The target is a bacterial addiction module antidote protein of the HigA family.

Target sequence: MTHTHPGGTIKDACLDELGLNVTDGAKVLGVTRNTLSRIVNGHSGISADMAIRLEKAGWSNADMWLRLQAAYDLAQARLHEDEIHVERYELA

Starting nanobody, numbered sequentially along the chain: QVQLVESGGGLVQAGGSLRLSCAASGFLFRLAEFAWYRQAPGKEREWVAAIDLFFDEIKYADSVKGRFTISRDNAKNTVYLQMNSLKPEDTAVYYCYVDTSGDYWGQGTQVTVSA

Modelled complex:
Amino acid sequence: MTHTHPGGTIKDACLDELGLNVTDGAKVLGVTRNTLSRIVNGHSGISADMAIRLEKAGWSNADMWLRLQAAYDLAQARLHEDEIHVERYELA
Amino acid sequence: QVQLVESGGGLVQAGGSLRLSCAASGFLFRLAEFAWYRQAPGKEREWVAAIDLFFDEIKYADSVKGRFTISRDNAKNTVYLQMNSLKPEDTAVYYCYVDTSGDYWGQGTQVTVSA
Repeated sequence: MTHTHPGGTIKDACLDELGLNVTDGAKVLGVTRNTLSRIVNGHSGISADMAIRLEKAGWSNADMWLRLQAAYDLAQARLHEDEIHVERYELA
Repeated sequence: QVQLVESGGGLVQAGGSLRLSCAASGFLFRLAEFAWYRQAPGKEREWVAAIDLFFDEIKYADSVKGRFTISRDNAKNTVYLQMNSLKPEDTAVYYCYVDTSGDYWGQGTQVTVSA
């Protein structure tokens, strides 16, 4: 299981593969350079809106990006799982 | 423009092996999810195998488990279907499929398994 931030996947599998810098990628996706930079550097996650932009650009499917983001978020939460205290709800 | 070109089909005796290739272009190969389907004469196209990118999840139809192996080579932008222990029931046209901002199919390659 990988714990790589999904923004790293955008950098490696989209931008670098296509020879685009962050400025060029932001133009393709219709966002500001700062918006894309924050995602690529792991400071922001991939929103549903960004997932759709990636799909429209021909960069995989929106659901794939959201599944990747969800997997990352869950992996991060499990790093402090022992601090989450919930008892099983018992049915009668 | 998305293109999928299958190759490697042919005539083989039962118990034999074939390796199908699907050369892909026109999309970001590393981010795509691939499948193989097949269609026997007079039957509906059926799913055979799939490879999911980010969870390393590979799935097979029950009829081919243990005999067929799907794989990908990112350096060559190619998906493979290794078919071992072939049976006459495996005779079909085999199609490469990709889901990348749409559904795309190759032209198919004929596999014929003689008794």

All structures and outcomes described here are computational predictions, and none has been tested experimentally.

## Design 1: L31N

L31N replaces Leu31, in the binder's CDR1, with a polar amide. The starting nanobody serves as the template, but it cannot be placed reliably on the target, so the leucine's contacts are unknown. The variant is predicted to be a worse binder than the template. Its placement is also uncertain, and no contacts explain the loss.

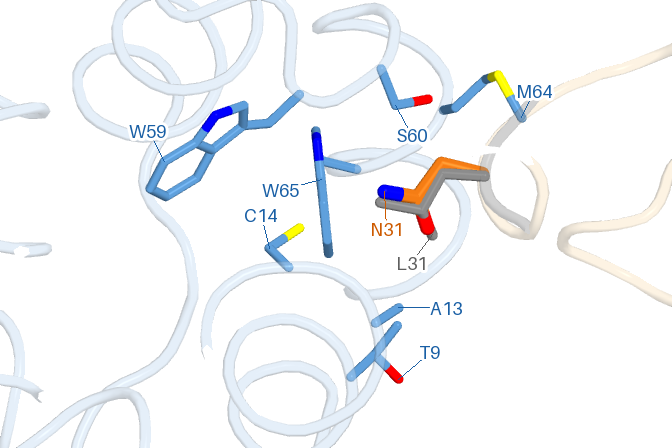
L31N, with the old side chain in gray, the new one in orange and target residues, including Trp59, Ser60 and Trp65, in blue. The close-ups each come from a single predicted structure, whose polar contacts are dashed; the text counts only contacts that most of the models share.

## Design 2: L31Y

L31Y exchanges the same leucine for a large aromatic residue. The computed result is a regression from the template. No dependable binding mode emerges to show why, and Leu31 stays.

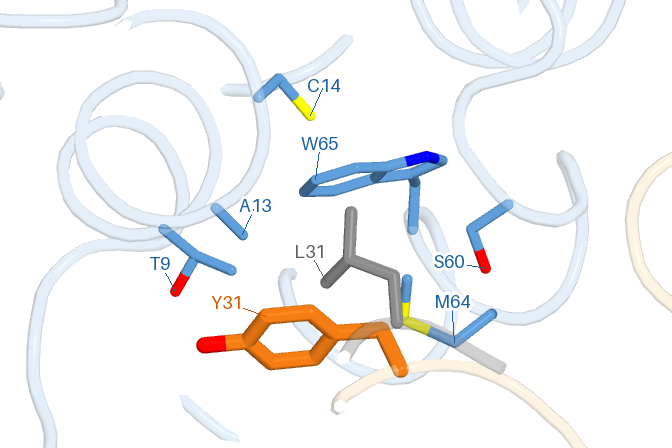
L31Y beside target residues Ala13, Ser60, Met64 and Trp65.

## Design 3: L28R

L28R puts a positive charge in place of Leu28, another CDR1 residue with undefined contacts. The variant is expected to engage the target less strongly than the template does. The complex remains too uncertain to interpret, and the substitution is dropped.

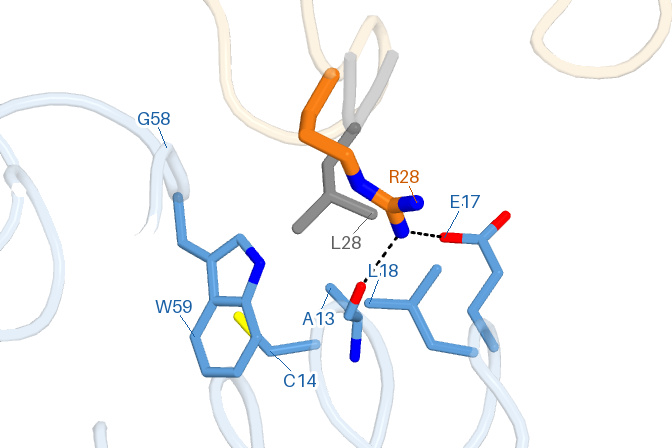
L28R beside target residues Cys14, Glu17, Leu18 and Trp59.

## Design 4: F55T

In CDR2, F55T trades the ring of Phe55, whose partners are likewise unknown, for a small polar side chain. In the model, the variant looks neither better nor worse than the template. It still lacks a credible orientation, and Phe55 is retained.

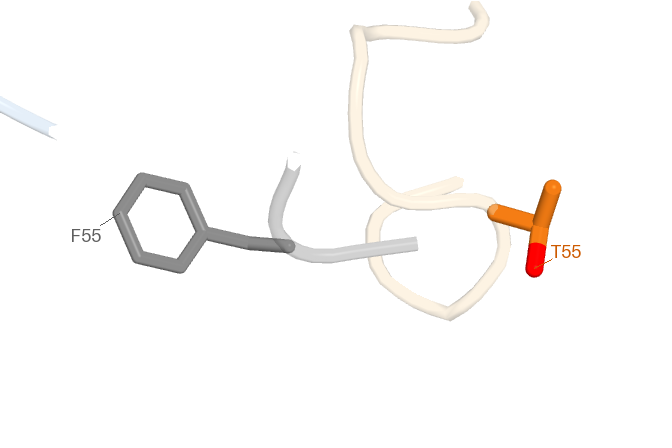
F55T, with the old binder laid onto the new pose and no target residue close enough to be drawn.

## Design 5: L31I

L31I converts Leu31, still without assigned contacts, to its β-branched isomer. The prediction is an improvement, and this design becomes the template.

A defined complex now appears. Ile31 rests against the target's Trp59, Ser60 and Trp65, and its backbone hydrogen-bonds to Ser60. Since leucine, asparagine and tyrosine all do less well, the site probably selects for a particular aliphatic shape, and β-branching may also steady the loop.

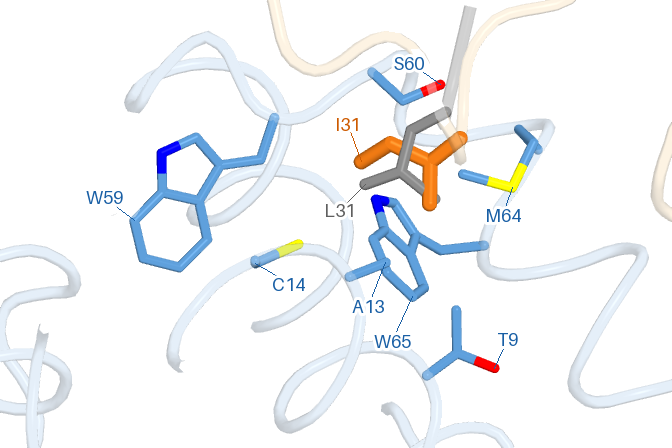
L31I among target residues Trp59, Ser60, Met64 and Trp65.

## Design 6: L28Y

L28Y places tyrosine where the binder's Leu28 now nestles against Cys14, Leu18 and Trp59 of the target. The variant is predicted to engage far less strongly than the template and is discarded. The defined binding mode disappears, suggesting that this nonpolar patch cannot accommodate a long ring tipped with a hydroxyl.

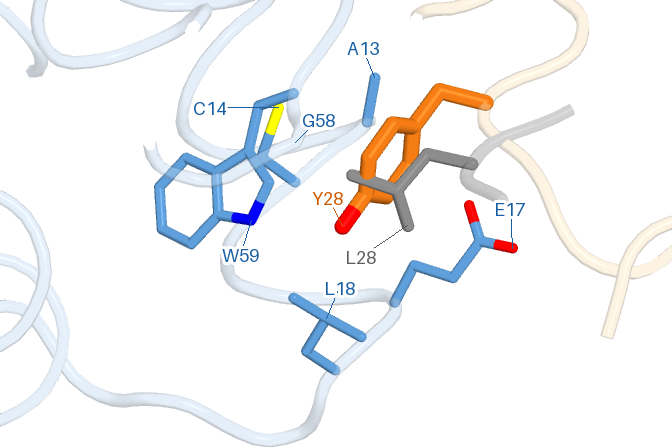
L28Y near target residues Cys14, Leu18 and Trp59.

## Design 7: F54M

F54M introduces a flexible thioether at Phe54, a CDR2 residue lying against the target's Met64 and Leu68. The modelled variant looks about as good a binder as the template, which is kept. Met54 reaches only Leu68, so the contact with Met64 appears to contribute little in this template.

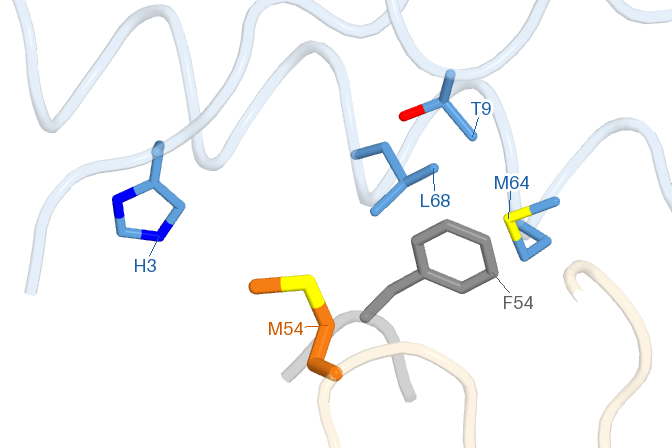
F54M near target residues Thr9, Met64 and Leu68.

## Design 8: F54E

F54E replaces the same ring, next to the target's Met64 and Leu68, with an acidic side chain. The calculation shows essentially no change from the template, and Phe54 again stays. Glu54 still touches Leu68, plausibly through its methylene groups. Tolerance of a charge suggests that the position is partly exposed at this stage.

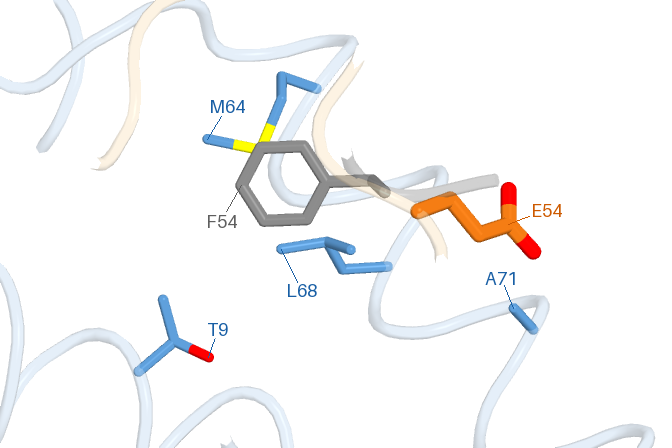
F54E near target residues Met64, Leu68 and Ala71.

## Design 9: D99R

D99R reverses the charge of Asp99 in CDR3, which hydrogen-bonds to the target's Asn61 through both backbone and side chain. The variant is predicted to engage more strongly than the template and takes its place.

Arg99 lies along Asn61 and forms a salt bridge with the target's Asp63. Nearby, the binder's Thr100 gains a backbone hydrogen bond to Asn61, while its Ser101 loses hydrogen bonds to Glu55, Ser60 and Asn61. Charge complementarity with Asp63 probably helps to outweigh those losses.

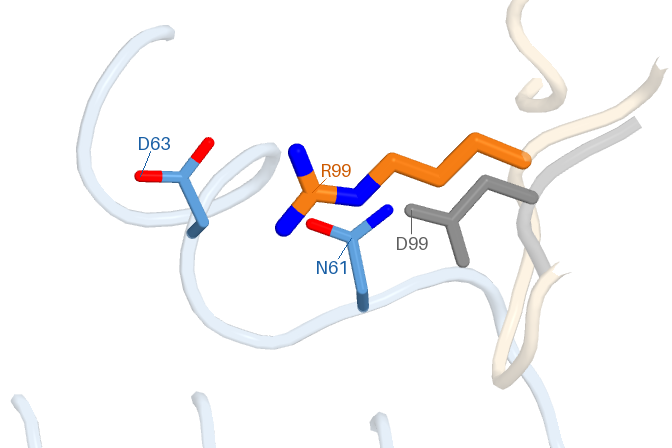
D99R with target residues Asn61 and Asp63.

## Design 10: L28K

L28K substitutes lysine for Leu28, which now contacts the target's Glu17 as well as Cys14, Leu18 and Trp59. The variant looks like a weaker binder in the prediction and is set aside. It can no longer be positioned with confidence. Despite the nearby glutamate, burying a charge in this mostly nonpolar patch is probably too costly.

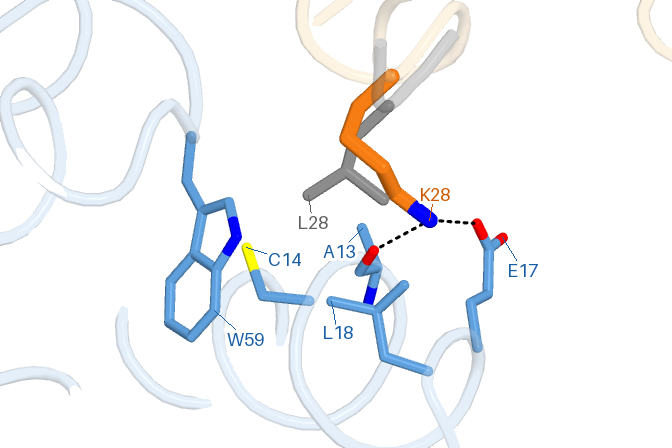
L28K near target residues Cys14, Glu17, Leu18 and Trp59.

## Design 11: L28F

L28F presents a nonpolar ring to the same patch in place of leucine. The computed outcome is a step back from the template, so Leu28 remains.

Phe28 keeps all the leucine's partners, but other contacts shift. The binder's Ile31 leaves Trp59 and meets Ala13, its Arg30 bonds to the backbone of Asp12, and its Phe54 reaches Arg67. The larger ring may fit only by nudging the nanobody into a less favorable position.

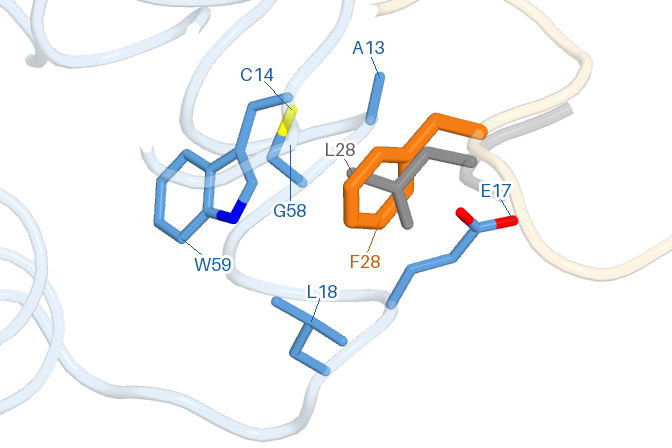
L28F with target residues Ala13, Cys14, Leu18 and Trp59.

## Design 12: F55L

F55L puts leucine in place of Phe55, which leans on the target's His3. The variant is expected to engage about as strongly as the template and is not adopted. Leu55 only grazes the target's Arg67 and Ala71, while the binder's Arg30 gains a salt bridge with Glu17 and a hydrogen bond to the Asp12 backbone. The His3 contact may matter little, or these gains may offset its loss.

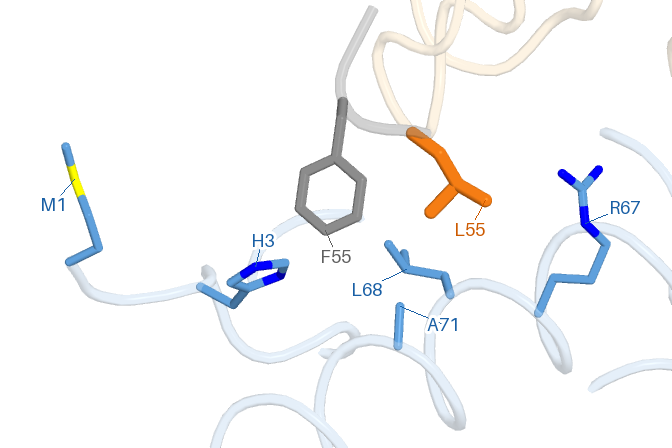
F55L near target residues His3, Arg67 and Ala71.

## Design 13: S101G

S101G removes the side chain of Ser101, a CDR3 residue that touches the target's Gly58. The variant is predicted to be a far better binder and becomes the template.

Gly101 makes a backbone-to-backbone hydrogen bond with the target's Ser60 and also bonds to Asn61. Glycine's small size and conformational freedom probably let the main chains approach closely. Elsewhere, the binder's Phe55 gains Met64 and Arg67, and its Ile31 exchanges Trp59 for Ala13. Its Glu33 loses a salt bridge with Arg67, and its Leu53 parts from Met64.

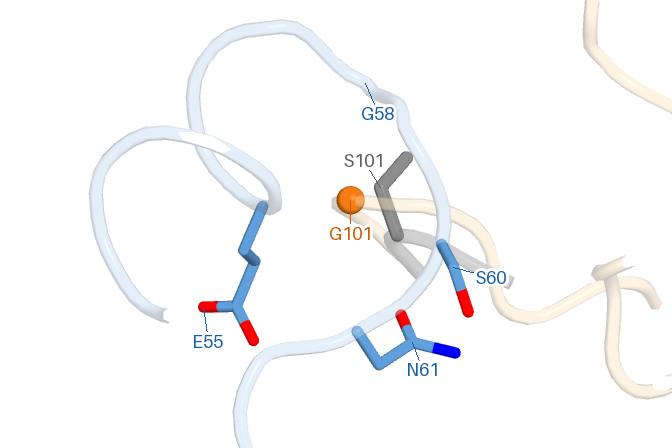
S101G with target residues Glu55, Gly58, Ser60 and Asn61.

## Design 14: L28M

L28M sets an unbranched side chain where Leu28 meets the target's Cys14, Glu17, Leu18 and Trp59. The prediction is a regression, and the template stands. Met28 loses Glu17 but keeps the other partners. Hydrophobicity alone seems insufficient, and leucine's compact, branched shape probably fits better.

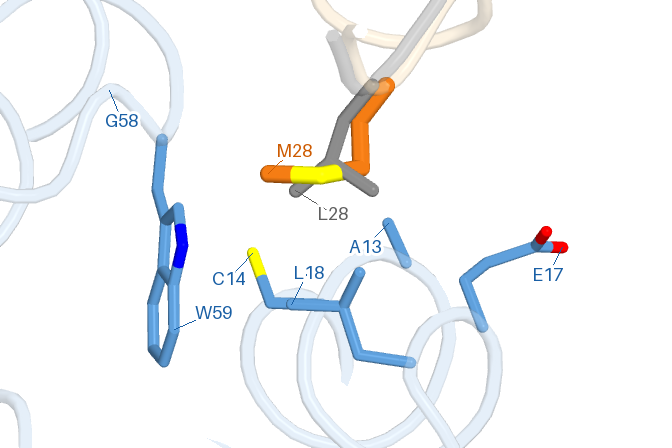
L28M near target residues Cys14, Glu17, Leu18 and Trp59.

## Design 15: F54H

F54H places a smaller, polar ring at Phe54, which by now contacts the target's Thr9, Ser60, Met64, Trp65 and Leu68. The modelled variant engages less strongly than the template and is not kept.

His54 retains only Thr9 and Leu68. The binder's Ile31 gains Trp65 and its Asp52 forms a salt bridge with Arg67, apparently without compensating. Methionine and glutamate were tolerated in an earlier template, where Phe54 touched less of the target, so the position may have become more demanding.

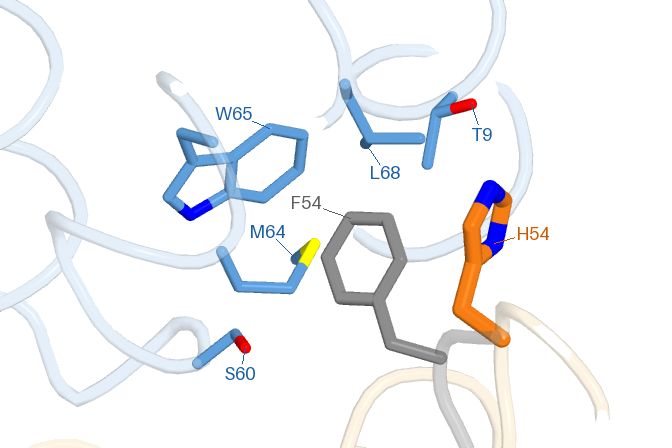
F54H among target residues Thr9, Met64, Trp65 and Leu68.

## Design 16: R99Y

R99Y substitutes tyrosine for Arg99, which pairs with the target's Asp63 and holds Asn61 through packing and a backbone hydrogen bond. In the prediction, the variant looks like a far worse binder, and Arg99 stays.

Tyr99 touches Asn61 and hydrogen-bonds to the target's Glu55, but the Asp63 salt bridge is gone, as is the bond from the binder's Gly101 to Ser60. New salt bridges from the binder's Glu33 and Asp52 to Arg67 do not rescue it. Arginine probably both supplies the matching charge and helps to seat CDR3.

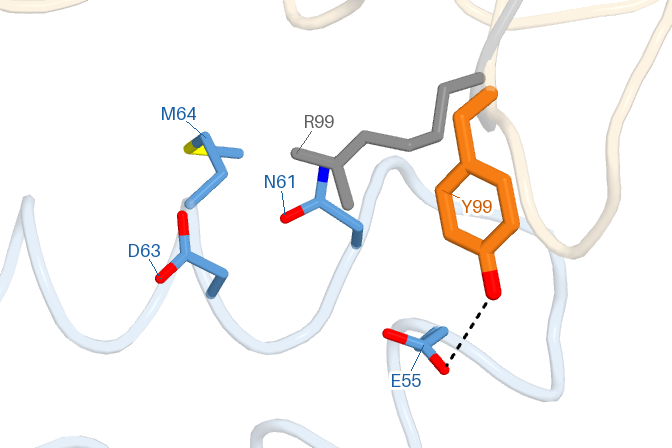
R99Y with target residues Glu55, Asn61 and Asp63.

## Design 17: T100S

T100S removes a methyl group from Thr100, whose hydroxyl bonds to the backbone of the target's Gly58 and whose own backbone bonds to Asn61. The computed result is no appreciable change, and the template is retained. Ser100 preserves both bonds, suggesting that the methyl is dispensable.

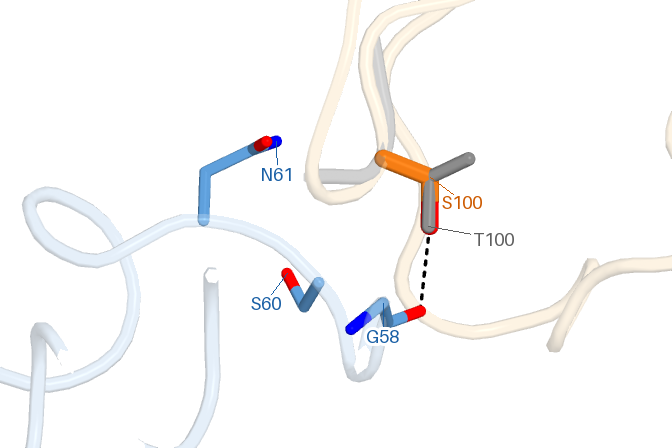
T100S with target residues Gly58, Ser60 and Asn61.

## What the predictions favor

The best design overall is design 13, which carries L31I, D99R and S101G. It is predicted to bind far better than the starting nanobody, although confidence in its interface is only moderate.

Final sequence: QVQLVESGGGLVQAGGSLRLSCAASGFLFRIAEFAWYRQAPGKEREWVAAIDLFFDEIKYADSVKGRFTISRDNAKNTVYLQMNSLKPEDTAVYYCYVRTGGDYWGQGTQVTVSA

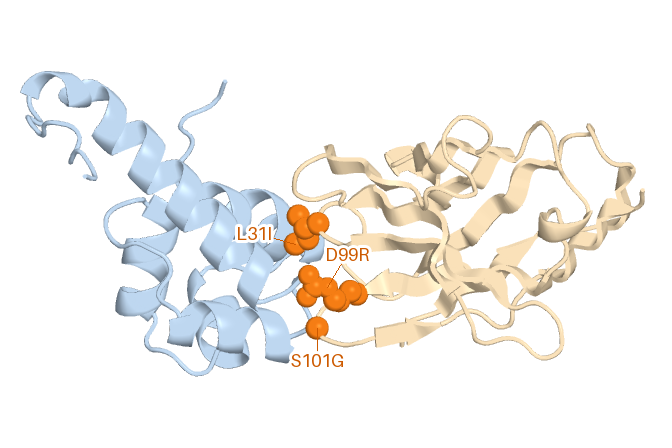
The final complex, with the target in pale blue, the binder in pale orange and the side chains changed by L31I, D99R and S101G as orange spheres.

The predictions favor a CDR3 whose backbone lies close to the target loop from Gly58 to Asn61. Glycine is preferred to serine at position 101, threonine or serine serves at 100, and arginine at 99 complements the target's Asp63. Aspartate and tyrosine at 99 both fare worse.

In CDR1, they favor branched aliphatic residues: isoleucine at 31, against the target's Ala13 and Ser60, and leucine at 28, against Cys14, Glu17, Leu18 and Trp59. Positive charges, aromatic rings and methionine are disfavored at 28, as are asparagine and tyrosine at 31.

In CDR2, position 55 appears permissive, whereas position 54 in the final interface prefers phenylalanine to histidine against the target's Met64, Trp65 and Leu68. Salt bridges from the binder's Arg30 to Glu17 and from its Glu57 to Arg67 complete the interface, though no substitution tests them. Above all, the predictions favor preserving the fit of Leu28 and the close approach of CDR3, since contacts gained elsewhere do not make up for disturbing either.